The target was the DUF2187 domain-containing protein from Lapidilactobacillus.

Target sequence: MEITAIKIGDQFKCQVKEDMDYHFTGEVEKIYEHAVLLHIIEHDARDNENVYELNNRIVVNCKQLSAIA

Starting nanobody, numbered sequentially along the chain: QVQLVESGGGLVQAGGSLRLSCAASGRTFSHYVMGWFRQAPGKEREFVAAIRMRGGSTYYADSVKGRFTISRDNAKNTVYLQMNSLKPEDTAVYYCAAALAITNGEYFGEPIEYWGQGTQVTVSS

In silico complex, binder last:
Amino acid sequence: MEITAIKIGDQFKCQVKEDMDYHFTGEVEKIYEHAVLLHIIEHDARDNENVYELNNRIVVNCKQLSAIA
Amino acid sequence: QVQLVESGGGLVQAGGSLRLSCAASGRTFSHYVMGWFRQAPGKEREFVAAIRMRGGSTYYADSVKGRFTISRDNAKNTVYLQMNSLKPEDTAVYYCAAALAITNGEYFGEPIEYWGQGTQVTVSS
Repeated sequence: MEITAIKIGDQFKCQVKEDMDYHFTGEVEKIYEHAVLLHIIEHDARDNENVYELNNRIVVNCKQLSAIA
Repeated sequence: QVQLVESGGGLVQAGGSLRLSCAASGRTFSHYVMGWFRQAPGKEREFVAAIRMRGGSTYYADSVKGRFTISRDNAKNTVYLQMNSLKPEDTAVYYCAAALAITNGEYFGEPIEYWGQGTQVTVSS
């Protein structure tokens, strides 16, 4: 997804290569040039330790985001 | 409180070596990239080296490749910069820095979340 289509407060269901092992839902807190800071609002329990270590925040390359209809 | 505390700076002759340390405290850094920037008088702060704390991938500025080595000790939340073959051009204040790692992306290309106070490195000819 292009960074210009993303707004603060948008929610995405994400699957990433690093830092989280399963799907999660994040809400856009801040928009950078090529990435977004997401607050993690839902996640698989098997990621509990990862979410704790991340303090509920993850920075995701915008190209890993997809619109959910 | 999160703190990054640098140590190991000093005065050294050209061709010599120094080892910088950065001790981090106040949170878990396992999902962070940590590393160093430096700033010489009258110049902009520039990237030197970084390491992903998870997995240990390393990154270097072209000007230091082959001379500097970054490493980490996750048990101590500490990163190290071994600086060999030092040149007068390496003279600067060296700052420890930390940012959340970008998933599948660039390193230290996004806002640095934490900065240390800096440690002076002076290389005499």

All structures here were modeled, and the effects on binding are predictions that no experiment has checked.

The first design, R54->F in the binder's CDR2, was predicted to be harmful. The arginine had hydrogen-bonded to target N50, and with phenylalanine the nanobody could not be placed reliably. An aromatic ring cannot supply that bond, which may explain the loss.

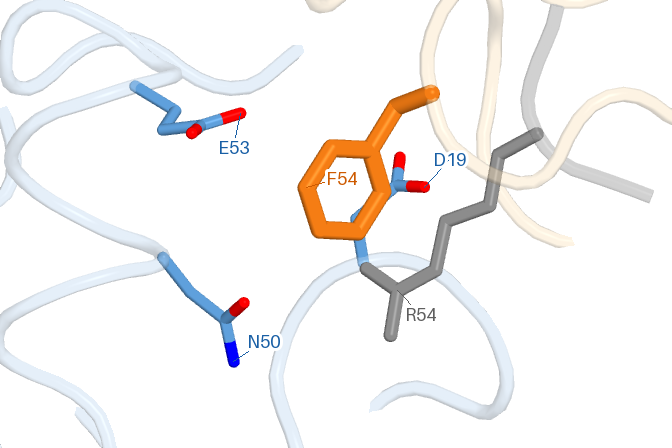
R54->F near target D19, N50 and E53, with the old side chain gray, the new one orange and target residues blue. Each close-up shows one of several predicted models, with close polar atoms joined by dashes; only those that persist from model to model count as bonds in the text.

R27->E in CDR1, again made on the starting sequence, also came out as harmful in the prediction. Binder R27 had sat near the like charge of target R57 while hydrogen-bonding to the backbone of target E53. Glutamate left the binding mode uncertain, so that bond perhaps mattered more than the repulsion.

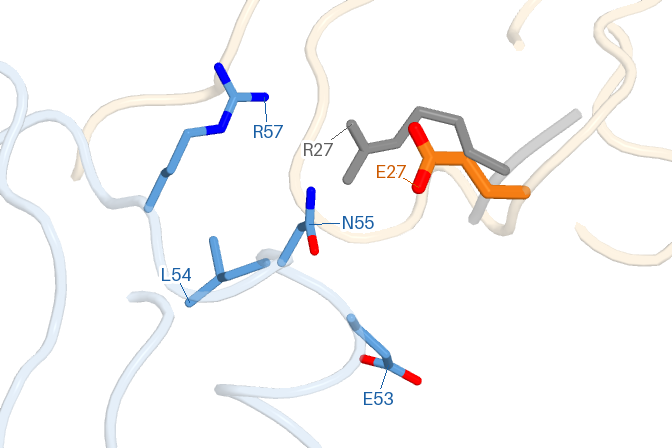
R27->E laid onto the parent's pose, with target E53, L54, N55 and R57.

Combining I102->H, T103->Q and E110->Y in CDR3 was predicted to be harmful. Binder I102 had rested on target V59 and N61, while T103 lay against target V16 and I58 and hydrogen-bonded to Q64 and the V59 backbone. Binder E110 had no regular partner. No dependable complex emerged, and the blame could not be divided.

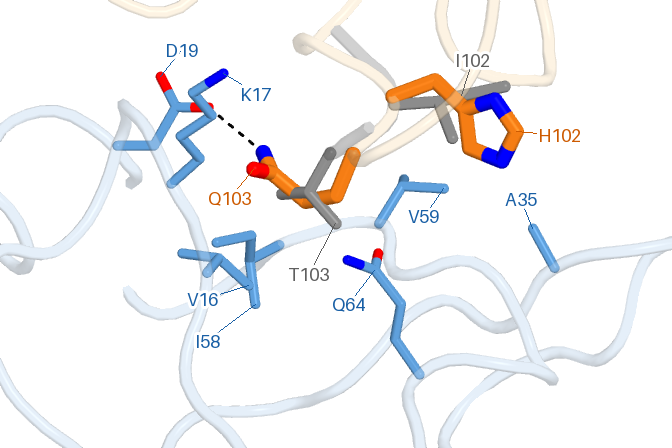
T103->Q and I102->H among target V16, K17, D19, A35, I58, V59 and Q64.

For A101->E in CDR3, the predicted effect was harmful. The alanine had only grazed target V59, and the variant had no convincing placement. A longer, charged side chain may have been hard to accommodate beside that hydrophobic strand residue.

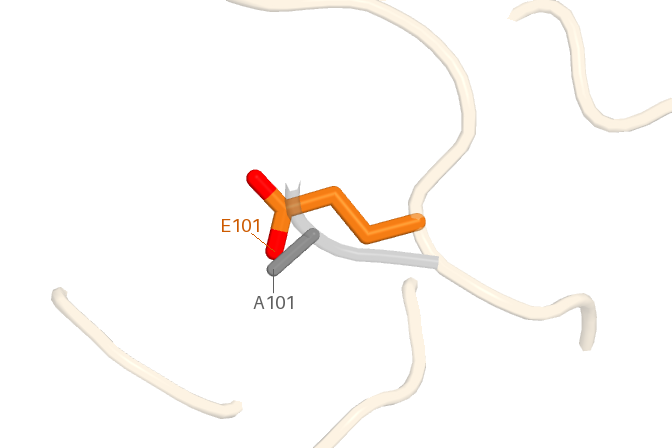
A101->E in the binder's CDR3.

The next design joined G55->D in CDR2 with I102->G and P111->V in CDR3, and was predicted to be helpful. Binder V111 kept the proline's contact with target Y32 and added V59, G102 only brushed the surface that isoleucine had covered, and D55 had no consistent partner. Elsewhere, binder Y107 met target H34, and binder R54 and E110 bonded to the target backbone at E18 and E33, respectively. Binder R27 and T28 let go of target E53, and R52 lost its salt bridge to target E18. Glycine and the removal of proline may have let CDR3 resettle, though neither was tested alone. This design became the parent.

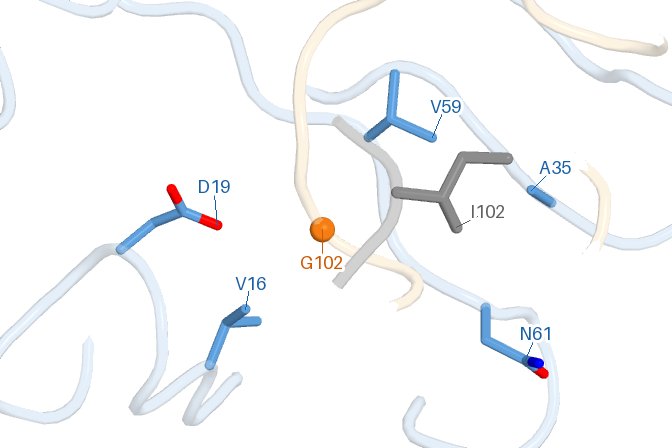
I102->G with target V16, D19, A35, V59 and N61.

G105->I in CDR3 was predicted to be harmless but brought no gain, so the parent stayed. Neither residue engaged the target consistently, which fit the indifference.

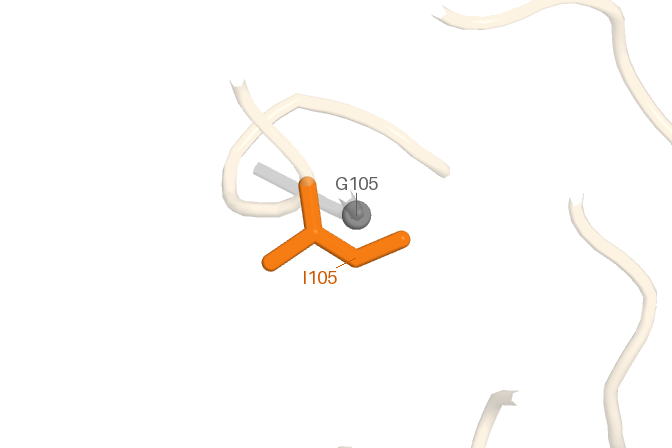
G105->I in the binder's CDR3.

On its own, T103->D in CDR3 was predicted to be helpful. The threonine by now only skimmed target V59, V60 and N61, whereas aspartate lay against N61 and hydrogen-bonded to its backbone. Binder N104 picked up target A35 and N61, and T28 returned to target E53, although binder R52 lost a salt bridge to target D19 and V111 left target V59. A short carboxylate readily accepts backbone hydrogen bonds and plausibly anchored the loop. The change was carried forward.

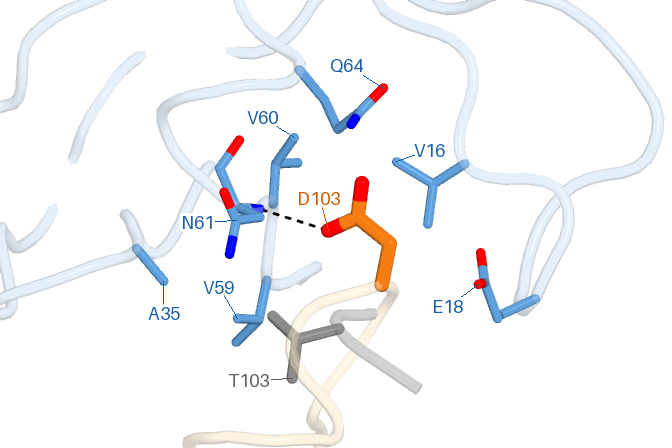
T103->D with target V16, E18, A35, V59, V60, N61 and Q64.

M53->W in CDR2, with Y107->F and I112->V in CDR3, was predicted to be very harmful. Binder positions 53 and 112 had no lasting target contact before or after. F107 lost the tyrosine's contact with target H34, which binder F108 took up, and binder N104 came away from target A35 and N61. That suggested a shifted CDR3, without showing which change had moved it.

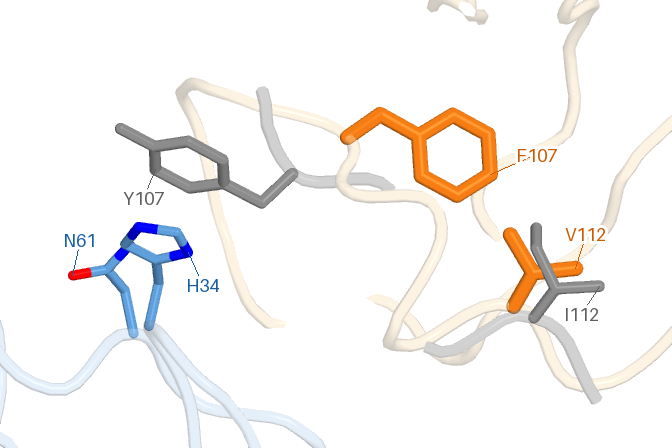
Y107->F and I112->V with target H34 and N61.

A strongly harmful effect was predicted for S30->A, R52->Q and L100->V, one in each CDR. Alanine gave up the serine's hydrogen bond to target E53, and Q52 merely brushed target D19 where arginine had lain against E18. V100 left target L54 for L37, I58 and V59, keeping R57. CDR3 gained backbone bonds to the target strand, but binder T28 and H31 lost target E53 and D19, respectively, so the gains apparently could not offset a loosened CDR1.

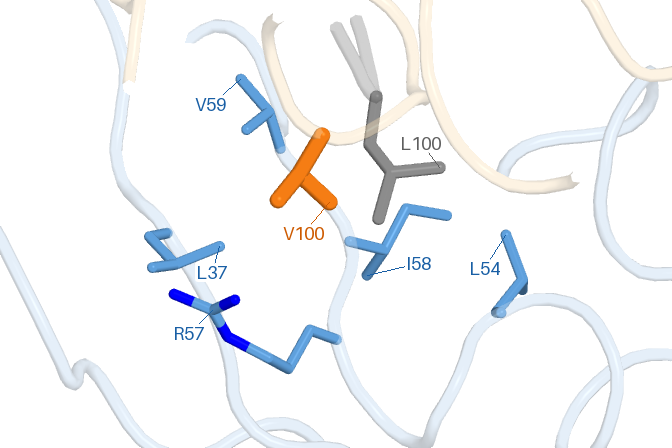
L100->V with target L37, L54, R57, I58 and V59.

H31->I in CDR1, together with N104->L and E110->Q in CDR3, was likewise predicted to be very harmful. Binder H31 had hydrogen-bonded to target D19, N50 and E53, N104 to target N61, and E110 to target H34 and the backbone of E33 and H34. The variant could not be positioned with confidence. Aliphatic side chains cannot make such bonds, a likely cause, although no change was isolated.

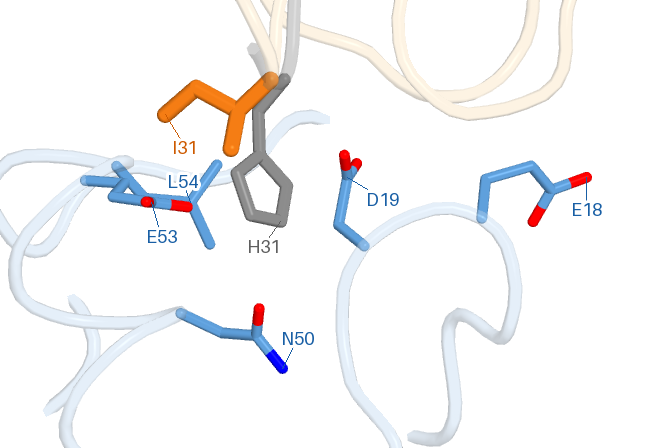
H31->I laid onto the parent's pose, with target E18, D19, N50, E53 and L54.

Making R52->Y in CDR2 with D103->P and Y107->D in CDR3 was predicted to be severely harmful. The old side chains had lain against target E18, N61 and H34, respectively, and no trustworthy arrangement replaced them. Proline removed a hydrogen-bonding carboxylate and constrained the loop, while position 107 lost its ring and position 52 its charge. Any of these could have contributed.

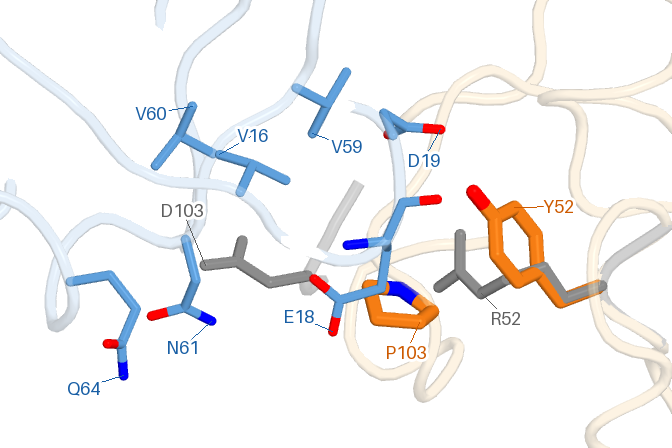
D103->P and R52->Y laid onto the parent's pose, with target V16, E18, D19, V59, V60, N61 and Q64.

The prediction for T28->V and S30->G in CDR1, plus L100->T in CDR3, was again very harmful. V28 still leaned on target E53, but G30 lost the hydrogen bond to it. T100 left target L54 for L37 and I58, and binder D103 and N104 lost their bonds to target N61. This echoed the earlier replacement of S30 and L100, but the two were never changed separately.

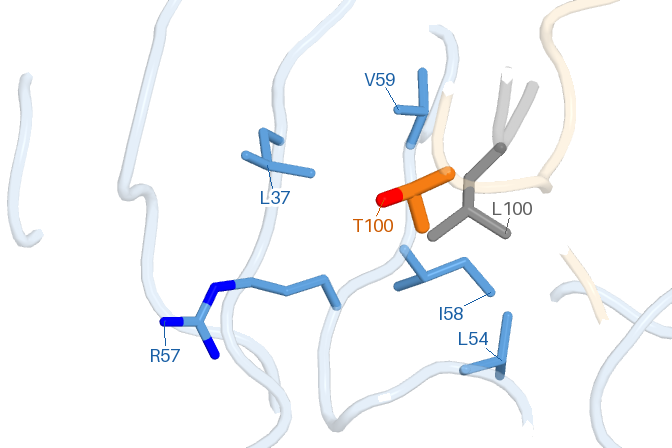
L100->T with target L37, L54, R57, I58 and V59.

N104->D, G105->I and Y107->F, all in CDR3, were together predicted to be helpful. D104 kept the hydrogen bond to target N61 but left A35, F107 covered target N61 as well as H34, and I105 remained without a partner. Binder D103 moved from target N61 to bond with Q64 and the backbone of K17 and E18. Binder R52 regained its salt bridge to target E18, and L100 reached target V59. Since Y107->F had also appeared in a harmful combination, its value may depend on context. This design became the parent.

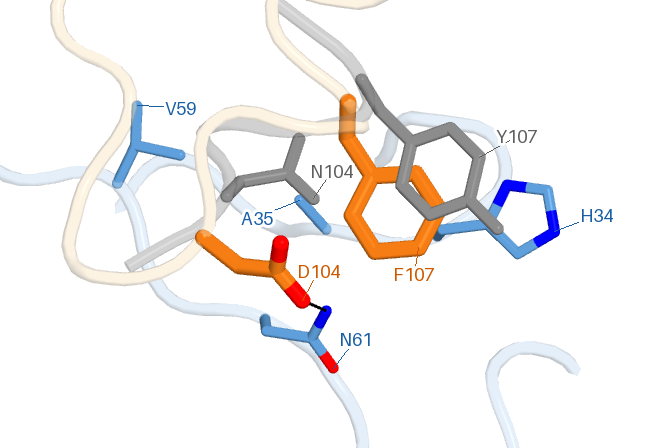
N104->D and Y107->F with target H34, A35, V59 and N61.

D55->T in CDR2, with I105->P and V111->I in CDR3, was predicted to be highly harmful. T55 removed a like-charge pairing with target E18, I111 added target V59 to Y32, and P105 made no regular contact. However, binder R54 lost its hydrogen bonds to target N50 and the D19 backbone. That loss, or a loop stiffened by proline, may have outweighed the local gains.

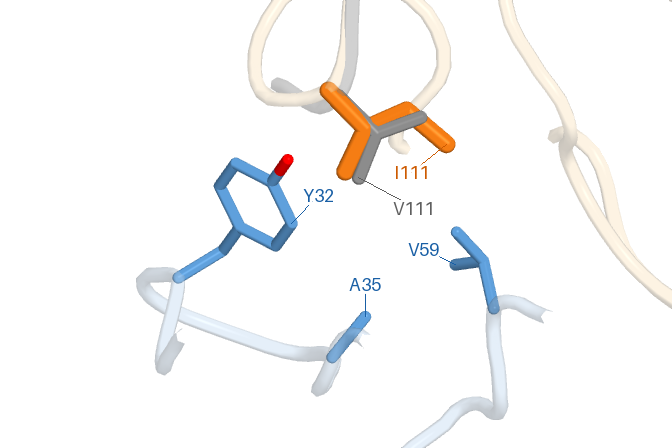
V111->I with target Y32, A35 and V59.

M53->W and D55->S in CDR2, with F107->Y in CDR3, were predicted to be harmless, and the parent was retained. W53 found no steady partner, S55 removed the acid beside target E18, and Y107 held target H34 but not N61. Small effects may have canceled. Tryptophan at binder position 53 thus seemed tolerable, at least in this setting.

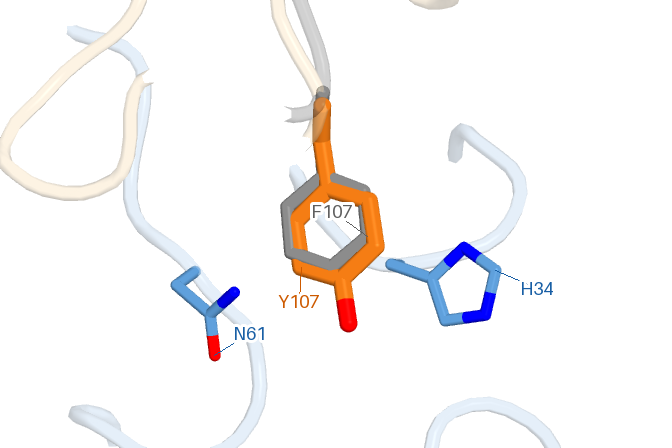
F107->Y with target H34 and N61.

The CDR3 changes D104->R, F107->E and E113->P were predicted to be very harmful. In the parent, D104 had bonded to target N61, F107 had covered target H34 and N61, and E113 had formed a salt bridge with target R57. With a charge reversed, a ring removed and the bridging acid gone, no reliable complex was found, and the individual costs remained unknown.

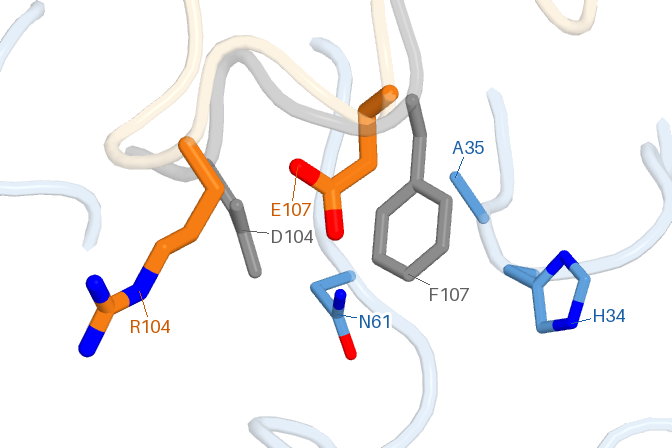
F107->E and D104->R laid onto the parent's pose, with target H34, A35 and N61.

The best design overall carried G55->D, I102->G, T103->D, N104->D, G105->I, Y107->F and P111->V. It had a confidently modeled interface and was predicted to be far better than the start.

Final sequence: QVQLVESGGGLVQAGGSLRLSCAASGRTFSHYVMGWFRQAPGKEREFVAAIRMRDGSTYYADSVKGRFTISRDNAKNTVYLQMNSLKPEDTAVYYCAAALAGDDIEFFGEVIEYWGQGTQVTVSS

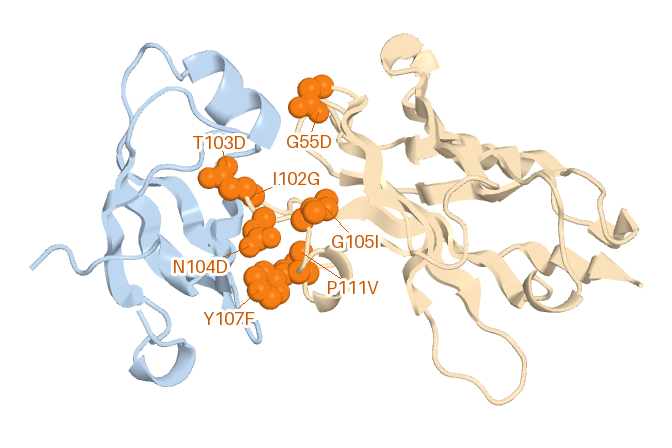
The final complex, with the target pale blue, the binder pale orange and the changed side chains as orange spheres.

The predictions favored hydrogen-bond donors and positive charge against the target's polar, acidic patch of E18, D19, N50 and E53, supplied by binder S30, H31, R52 and R54. In CDR3 they favored leucine at 100 against target L54, R57 and V59, small residues at 101 and 102, an aromatic ring at 107 on target H34, and valine at 111 on target Y32. Acids suited binder 103 and 110 for bonding to the target backbone, 104 for target N61, and 113 for target R57. Only D103 was predicted to help as a single change, so the other gains belong to combinations. The models argued against glutamate at binder 27 or 101 and phenylalanine at 54, and against combinations that removed CDR1 hydrogen bonds, shortened L100, put an acid at 107 or introduced proline into CDR3.